The target was an OsmC family protein from Alphaproteobacteria, or possibly a single domain of it. Its binding site centered on a helical stretch near the N-terminus and extended to neighboring loops and a strand. Changes in binding were inferred from computed structures, and neither has been checked by experiment.

Target sequence: MNTQAMEKPAKVAKNGVDVPTLLATIGVVKDAPPAAQFQFRAKGEWVSGTHSRATVNGFFGAGEEQGRAQDFVIEGDHPAVVCGADKAPTPIEYLLSALAACLTAGVGNIASVRQIDLESVETTVEGDIDMQGILGLDDNVRNGFNTIRATVKIKGDAPAEALERVVQQSIARSAVFDMLTNGTKLDVTAVAA

Starting minibinder (63 residues): NEEARRLAEEVIRRIEEKYGEIDDEDYDFEENSGKPEGILYAARHLRRNPSSPVVPFLKVALR

The two are predicted to dock like this:
Amino acid sequence: MNTQAMEKPAKVAKNGVDVPTLLATIGVVKDAPPAAQFQFRAKGEWVSGTHSRATVNGFFGAGEEQGRAQDFVIEGDHPAVVCGADKAPTPIEYLLSALAACLTAGVGNIASVRQIDLESVETTVEGDIDMQGILGLDDNVRNGFNTIRATVKIKGDAPAEALERVVQQSIARSAVFDMLTNGTKLDVTAVAA
Amino acid sequence: NEEARRLAEEVIRRIEEKYGEIDDEDYDFEENSGKPEGILYAARHLRRNPSSPVVPFLKVALR
Repeated sequence: MNTQAMEKPAKVAKNGVDVPTLLATIGVVKDAPPAAQFQFRAKGEWVSGTHSRATVNGFFGAGEEQGRAQDFVIEGDHPAVVCGADKAPTPIEYLLSALAACLTAGVGNIASVRQIDLESVETTVEGDIDMQGILGLDDNVRNGFNTIRATVKIKGDAPAEALERVVQQSIARSAVFDMLTNGTKLDVTAVAA
Repeated sequence: NEEARRLAEEVIRRIEEKYGEIDDEDYDFEENSGKPEGILYAARHLRRNPSSPVVPFLKVALR
């Protein structure tokens, strides 16, 4: 026999991630890129004032329409200090939460694929904004966050350097991080009925 | 279920007919071999685990 590293141990489920299934999915997409075409959707409705309600359910992926176990209902509102009804988080708080969820999920998947046991992962995200932009009071003030800061605190059964590499790979693969740093084409159409 | 197992067997059959036998242990998701090792890994995984959510992905690969 000519190779010392020749039989890799089979990877097993870890941290609540079904690693064999995940690797199988990656394998199909690698060899059949059309299977990687996905479209996610959300439909929002005005309720009253600054209060909105969105439904997220089916999506297109892996060549077909996919269902969910349930509809997800996501509400938005403004806080009272800026004249909202405070019925739900404000939209930019959902943006921070999406970044936290994306980075955290990436850490879970990547650590598990690398067969590292995770003890804990905490992702803290903060954003600073000058409200003059969205209020239209100063054209030199952008509408969105000036700065977003994220801290990923990770504990697991691996050296610190290996855990830090997991976090860096989660950042490198994050769709939300990518959209925030590189932008995404937007087309918005207004239709009066 | 029986439909998922049948799909897995068909995918394995087609790959082995075109490329010959490929060892499961050669699959490296980071390596490009020019052979459909990823699809083969997924089909063999589905055969062992018929409830796997990989079915729709494999159906696209057959098209």

The starting binder met the target helix (P20 to D31) through its helices 2 and 3 and the loop preceding helix 2. Helix 3 also reached target P34, A35, F38, A62 and E64. All swaps were made in the binder and compared with the parent, the best design up to that point.

## Variant 1

The swaps were E30->L, P36->G and I39->V. Loop residues E30 and P36 had only grazed target K30 and D31, respectively. I39, in helix 2, had packed against target V28 and D31 and hydrogen-bonded to D31 through its backbone.

The predicted effect on affinity was strongly detrimental. No reliable bound arrangement emerged, so new contacts could not be assigned. The shorter valine may have filled the space beside target V28 less well, but no swap was isolated.

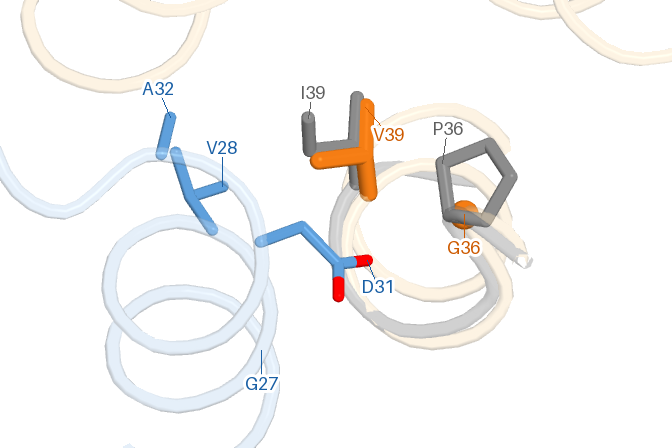
I39->V and P36->G near target G27, V28, D31 and A32, with old side chains in gray, new ones in orange and target residues in blue. In every panel, a dashed line is a polar contact in that particular model; the text counts only contacts that most of the models share.

## Variant 2

Y41->A replaced a helix 2 tyrosine that had rested on target L23 and A24.

When introduced into this binder, the swap was predicted to impair binding, and the complex could not be modeled with confidence. A methyl group probably could not cover the nonpolar surface that the ring had buried.

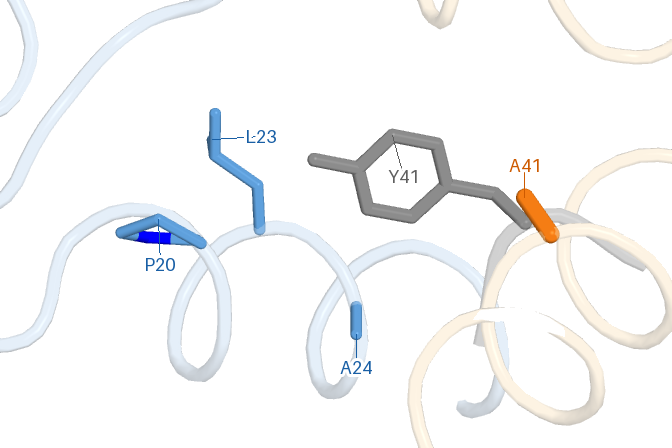
Y41->A beside target P20, L23 and A24.

## Variant 3

This variant combined E30->D, I39->K and Y41->M. E30 had lain at the fringe of target K30, I39 against target V28 and D31, and Y41 against target L23 and A24.

The swaps greatly weakened predicted binding and left the binder's placement uncertain. Putting a charge beside target V28 and removing the aromatic ring were both plausible, but unseparated, causes.

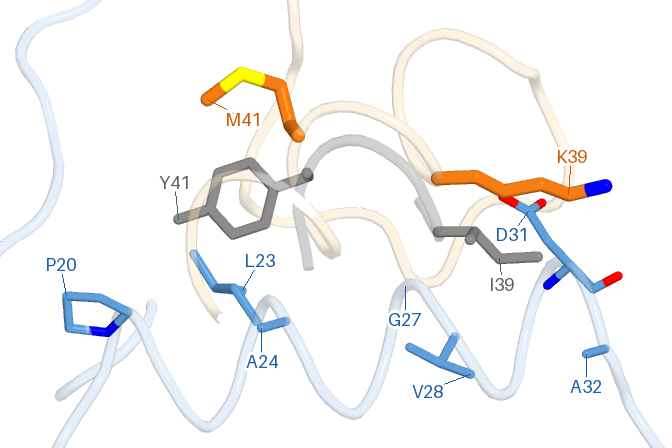
I39->K and Y41->M, overlaid on the parent's pose, near target L23, A24, V28 and D31.

## Variant 4

The swaps were S52->T, L58->K and V60->F. Loop residue S52 had brushed target T21. In helix 3, L58 had contacted target V28, and V60 had contacted target P34 and A35.

When these were introduced, the modeled complex was much weaker and had no dependable geometry. Lysine may have been costly to bury against target V28, or phenylalanine too large for the space valine had occupied.

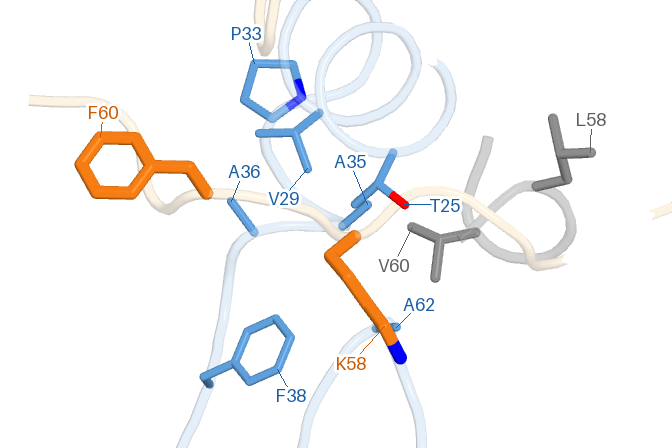
V60->F and L58->K, overlaid on the parent's pose, near target T25, V29, A35, F38 and A62.

## Variant 5

P56->L replaced a proline in helix 3 that had packed against target A62 and E64.

For this variant, predicted affinity rose, and it became the parent. L56 packed against target A62 alone. Elsewhere, binder P36 settled against target D31, and binder R63 hydrogen-bonded to the backbone of target G63. The binder's loop gave up hydrogen bonds from Y27 to target G27 and from D28 to target K30, along with the packing of F29 on target L23. Leucine may have helped by restoring the backbone NH that proline lacks while offering a nonpolar partner to target A62.

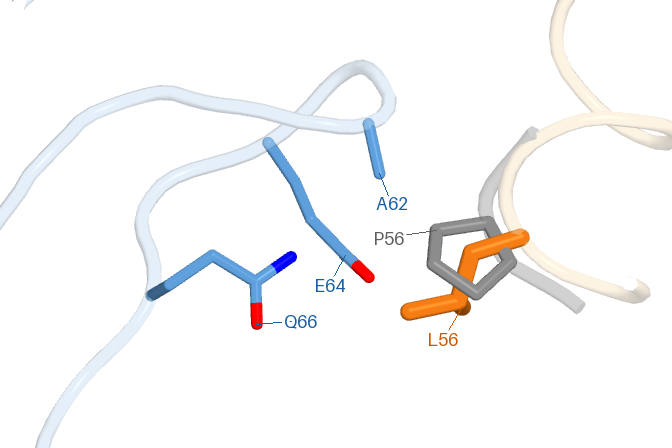
P56->L beside target A62, E64 and Q66.

## Variant 6

This variant carried E37->L, A42->E and V60->T. The backbone of E37, at the start of helix 2, had hydrogen-bonded to target D31. A42 had sat against target A24, and V60 against target P34 and A35.

The computed effect on affinity was severely detrimental, with no trustworthy model of the complex. A large, charged glutamate was a likely mismatch for the close alanine-to-alanine contact, although the other swaps could also have contributed.

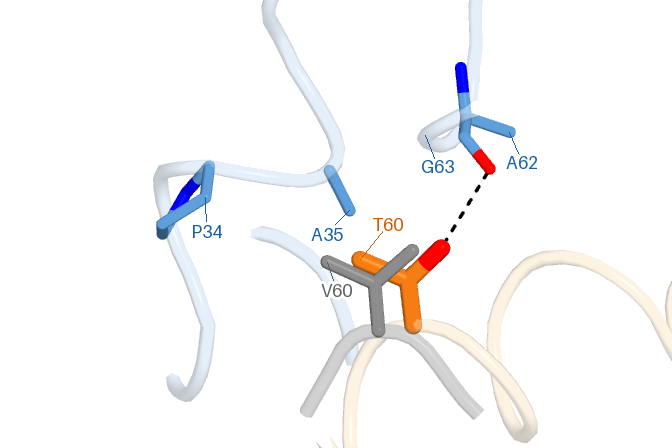
V60->T near target P34, A35, A62 and G63.

## Variant 7

The swaps were I39->P, A42->D and L56->K. I39 had engaged target D31 by packing and a backbone hydrogen bond, while A42 and L56 had touched target A24 and A62, respectively.

Introduced together, they were predicted to impair binding sharply, and the binding mode was unresolved. Each had a plausible cost: proline cannot donate a backbone hydrogen bond, and the other two placed charges against nonpolar surfaces.

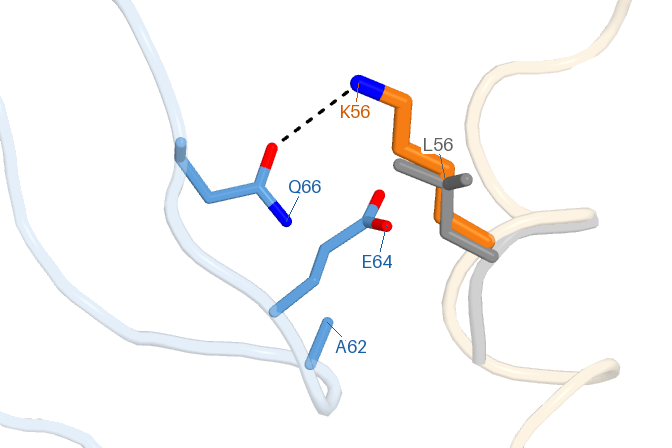
L56->K near target A62, E64 and Q66.

## Variant 8

D23->P, N32->R and P36->G all fell in the loop before helix 2. D23 and N32 had made no persistent contact with the target, whereas P36 had packed against target D31.

The swaps strengthened predicted binding, and all three passed into the new parent. Binder P23 and R32 made no lasting contact, but G36 formed a backbone hydrogen bond to target D31. Binder D26 gained packing on target A10, and binder F29 on target L23 and I26. Glycine's NH and flexibility may have let the loop seat better. However, P36->G had also been present in variant 1, so it did not guarantee a gain and could not be credited alone.

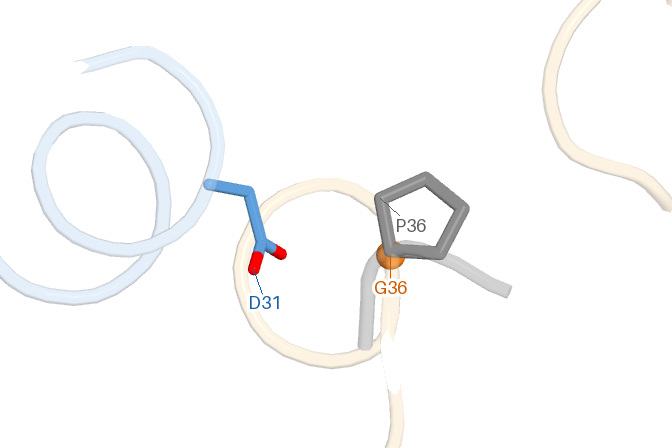
P36->G beside target D31.

## Variant 9

This variant combined I39->L, H45->Y and R63->Q. I39 had contacted target D31. H45, in helix 2, had packed against target P20, T21 and A24 and hydrogen-bonded to T21. The C-terminal R63 had bonded to the backbone of target G63.

With these swaps, the complex was predicted to be far weaker. L39 and Y45 kept the earlier contacts, L39 also reached target V28, and binder L56 reached target E64. Q63 lost its hydrogen bond, while binder E31 and F57 parted from target K8 and V29, respectively. These losses may have contributed, but did not clearly account for so large a drop.

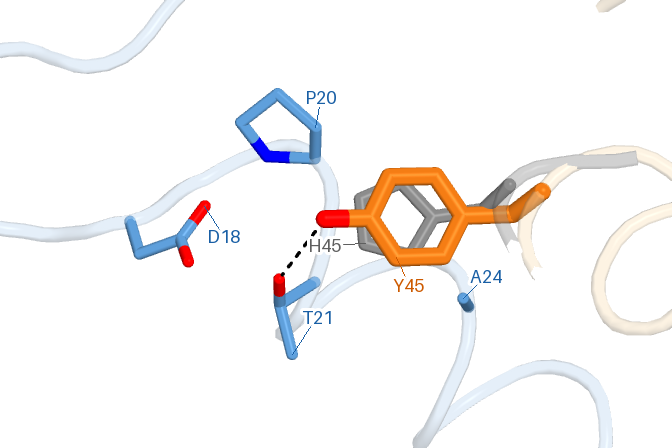
H45->Y near target D18, P20, T21 and A24.

## Variant 10

The swaps were E30->Q, R32->H and L56->I. Neither loop residue had touched the target consistently, and L56 had packed against target A62.

Predicted affinity relative to the parent fell steeply. Q30 remained uninvolved and H32 gained a backbone hydrogen bond to target K30, but I56 only skimmed target A62, E64 and Q66. Binder F57 lost contact with target A35, and binder E25 approached the like-charged target E7. Isoleucine, which branches closer to the backbone than leucine, may have seated helix 3 less well, though it was not tested alone.

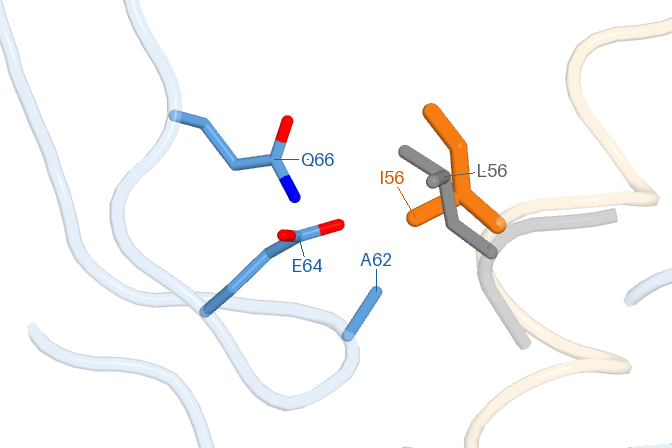
L56->I beside target A62, E64 and Q66.

## Variant 11

H45->Y was made alone, replacing the histidine that had covered target P20, T21 and A24 and hydrogen-bonded to T21.

The predicted effect on affinity was markedly detrimental. Tyrosine retained those contacts, and binder E30 gained a salt bridge with target K11, but binder F29 lost its packing on target L23 and I26. The local contacts did not explain the result, although the larger ring may have shifted the binder. This swap could by itself have accounted for the drop in variant 9.

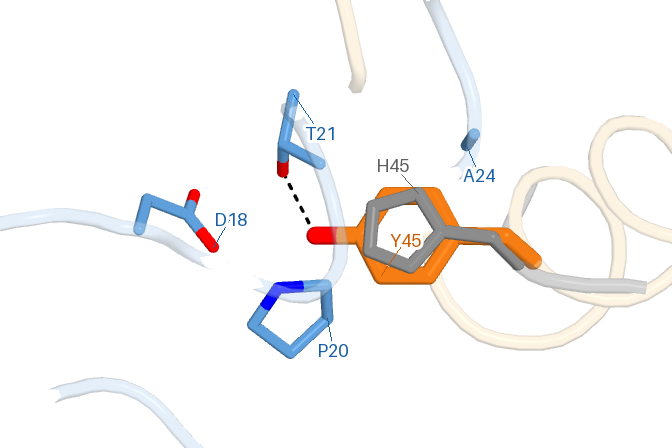
H45->Y beside target D18, P20, T21 and A24.

## Variant 12

This variant carried H45->L, L56->R and F57->T. H45 had engaged target P20, T21 and A24, and L56 had touched target A62. F57, in helix 3, had nestled among target T25, V28, V29, A35, F38 and A62.

In this binder, the combination was predicted to impair binding severely. L45 kept packing on target P20 and T21 but lost A24 and the hydrogen bond. R56 traded target A62 for a hydrogen bond to target Q66, and T57 reached only target V28. Vacating the phenylalanine's largely hydrophobic pocket was probably a major cost, though its share was not isolated.

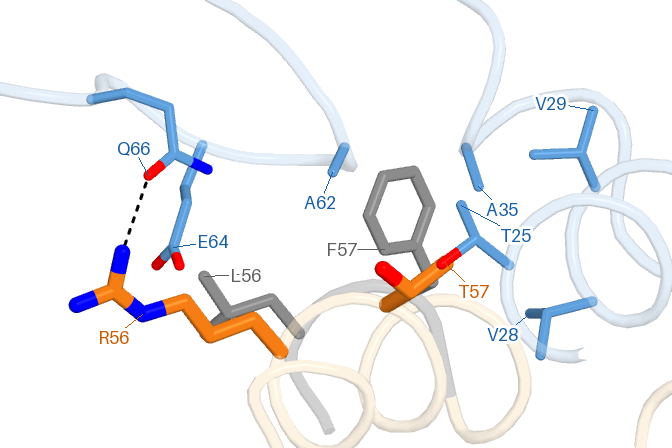
F57->T and L56->R near target T25, V28, V29, A35, A62 and Q66.

## Variant 13

The swaps were I15->V in helix 1, E25->D in the loop and V55->I in helix 3. None of the old residues had been in sustained contact with the target.

The set strengthened computed binding and was carried forward as the parent. The new residues also made no sustained contact. Binder D28 gained a salt bridge with target K11, while binder E31 lost its packing on target K8. The benefit was presumably indirect, through the binder's own packing or loop shape, and could not be assigned to one swap.

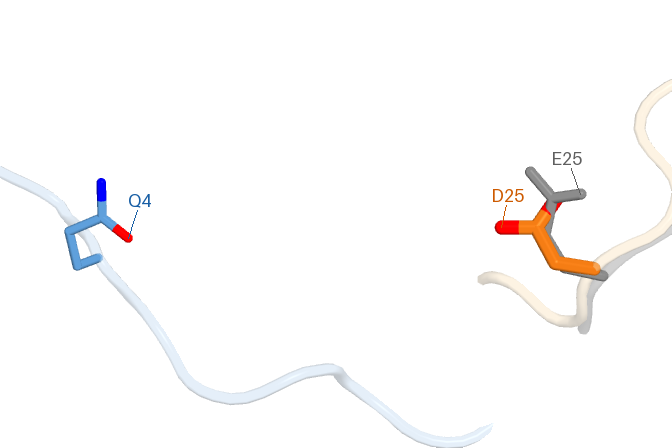
E25->D near target Q4.

## Variant 14

This variant combined D26->S, D28->N and L56->F. D26 had packed against target A10. D28 had packed against target K8 and formed the salt bridge with target K11, and L56 had contacted target A62.

When these were introduced, the modeled complex was weaker. S26 only brushed target E7 and A10, and N28 only brushed target K8 and P9. F56 lay against target E64 instead of A62, and binder F29 left target L23. Removing negative charge beside the target's lysines was a likely cost, though the bulkier F56 may also have mattered.

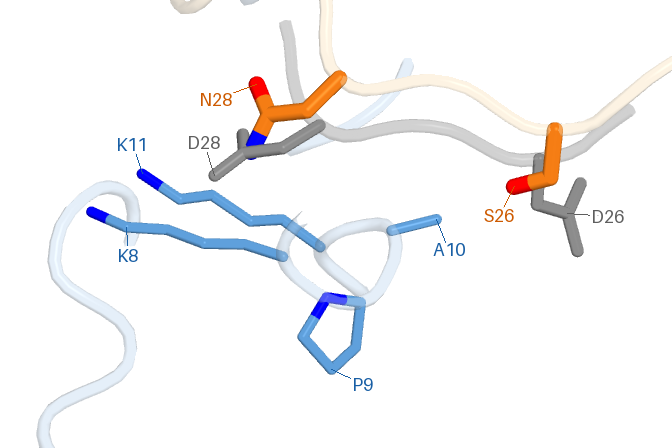
D28->N and D26->S near target K8, P9, A10 and K11.

## Variant 15

E31->A replaced a loop glutamate that had made only glancing contact with target K8.

For this variant, predicted affinity fell, and the parent was retained. A31 had no stable target contact. Binder I39 gained packing on target V28, but binder G36 lost its backbone hydrogen bond to target D31. The glutamate may have supported the loop's shape or attracted the target's lysines from a distance.

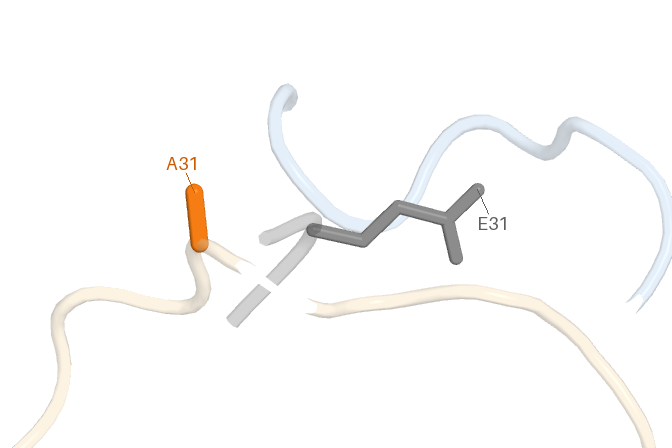
E31->A, with the parent overlaid on the new pose and no target residue close enough to be drawn.

## Final design and site preferences

The best design was variant 13, which carried I15->V, D23->P, E25->D, N32->R, P36->G, V55->I and P56->L. Its interface was modeled with confidence, and it was predicted to bind far better than the starting design.

Final sequence: NEEARRLAEEVIRRVEEKYGEIPDDDYDFEERSGKGEGILYAARHLRRNPSSPVILFLKVALR

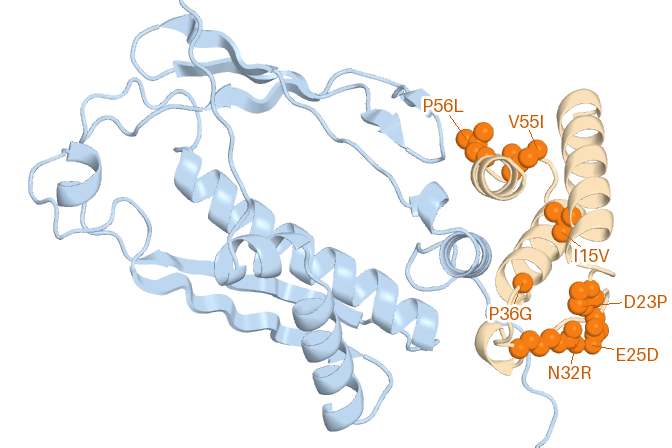
The final complex, with the target in pale blue, the binder in pale orange and side chains that differ from the start as orange spheres.

The predictions favored a mostly nonpolar face against the target's helical stretch. From the binder, this meant aromatic Y41 over target L23 and A24, small A42 against A24, and H45 at target P20 and T21. Binder F57 filled the pocket around target V28, V29 and F38, flanked by aliphatic L56 on target A62, L58 on V28 and V60 on P34 and A35. Binder F29 covered target L23, I26 and G27.

At the edges, the favored design offered backbone hydrogen bonds from binder residues 36 to 39 to target D31, and from binder S33 to target K30. It also kept an acidic loop, with binder D28 paired to target K11, and a hydrogen bond from binder R63 to target G63.

Single swaps in the binder argued against alanine at 41 or 31 and tyrosine at 45, and favored leucine over proline at 56. Less directly, combined swaps argued against charges at 39, 42, 56 or 58, proline at 39, a small residue at 57 and removal of the loop's aspartates.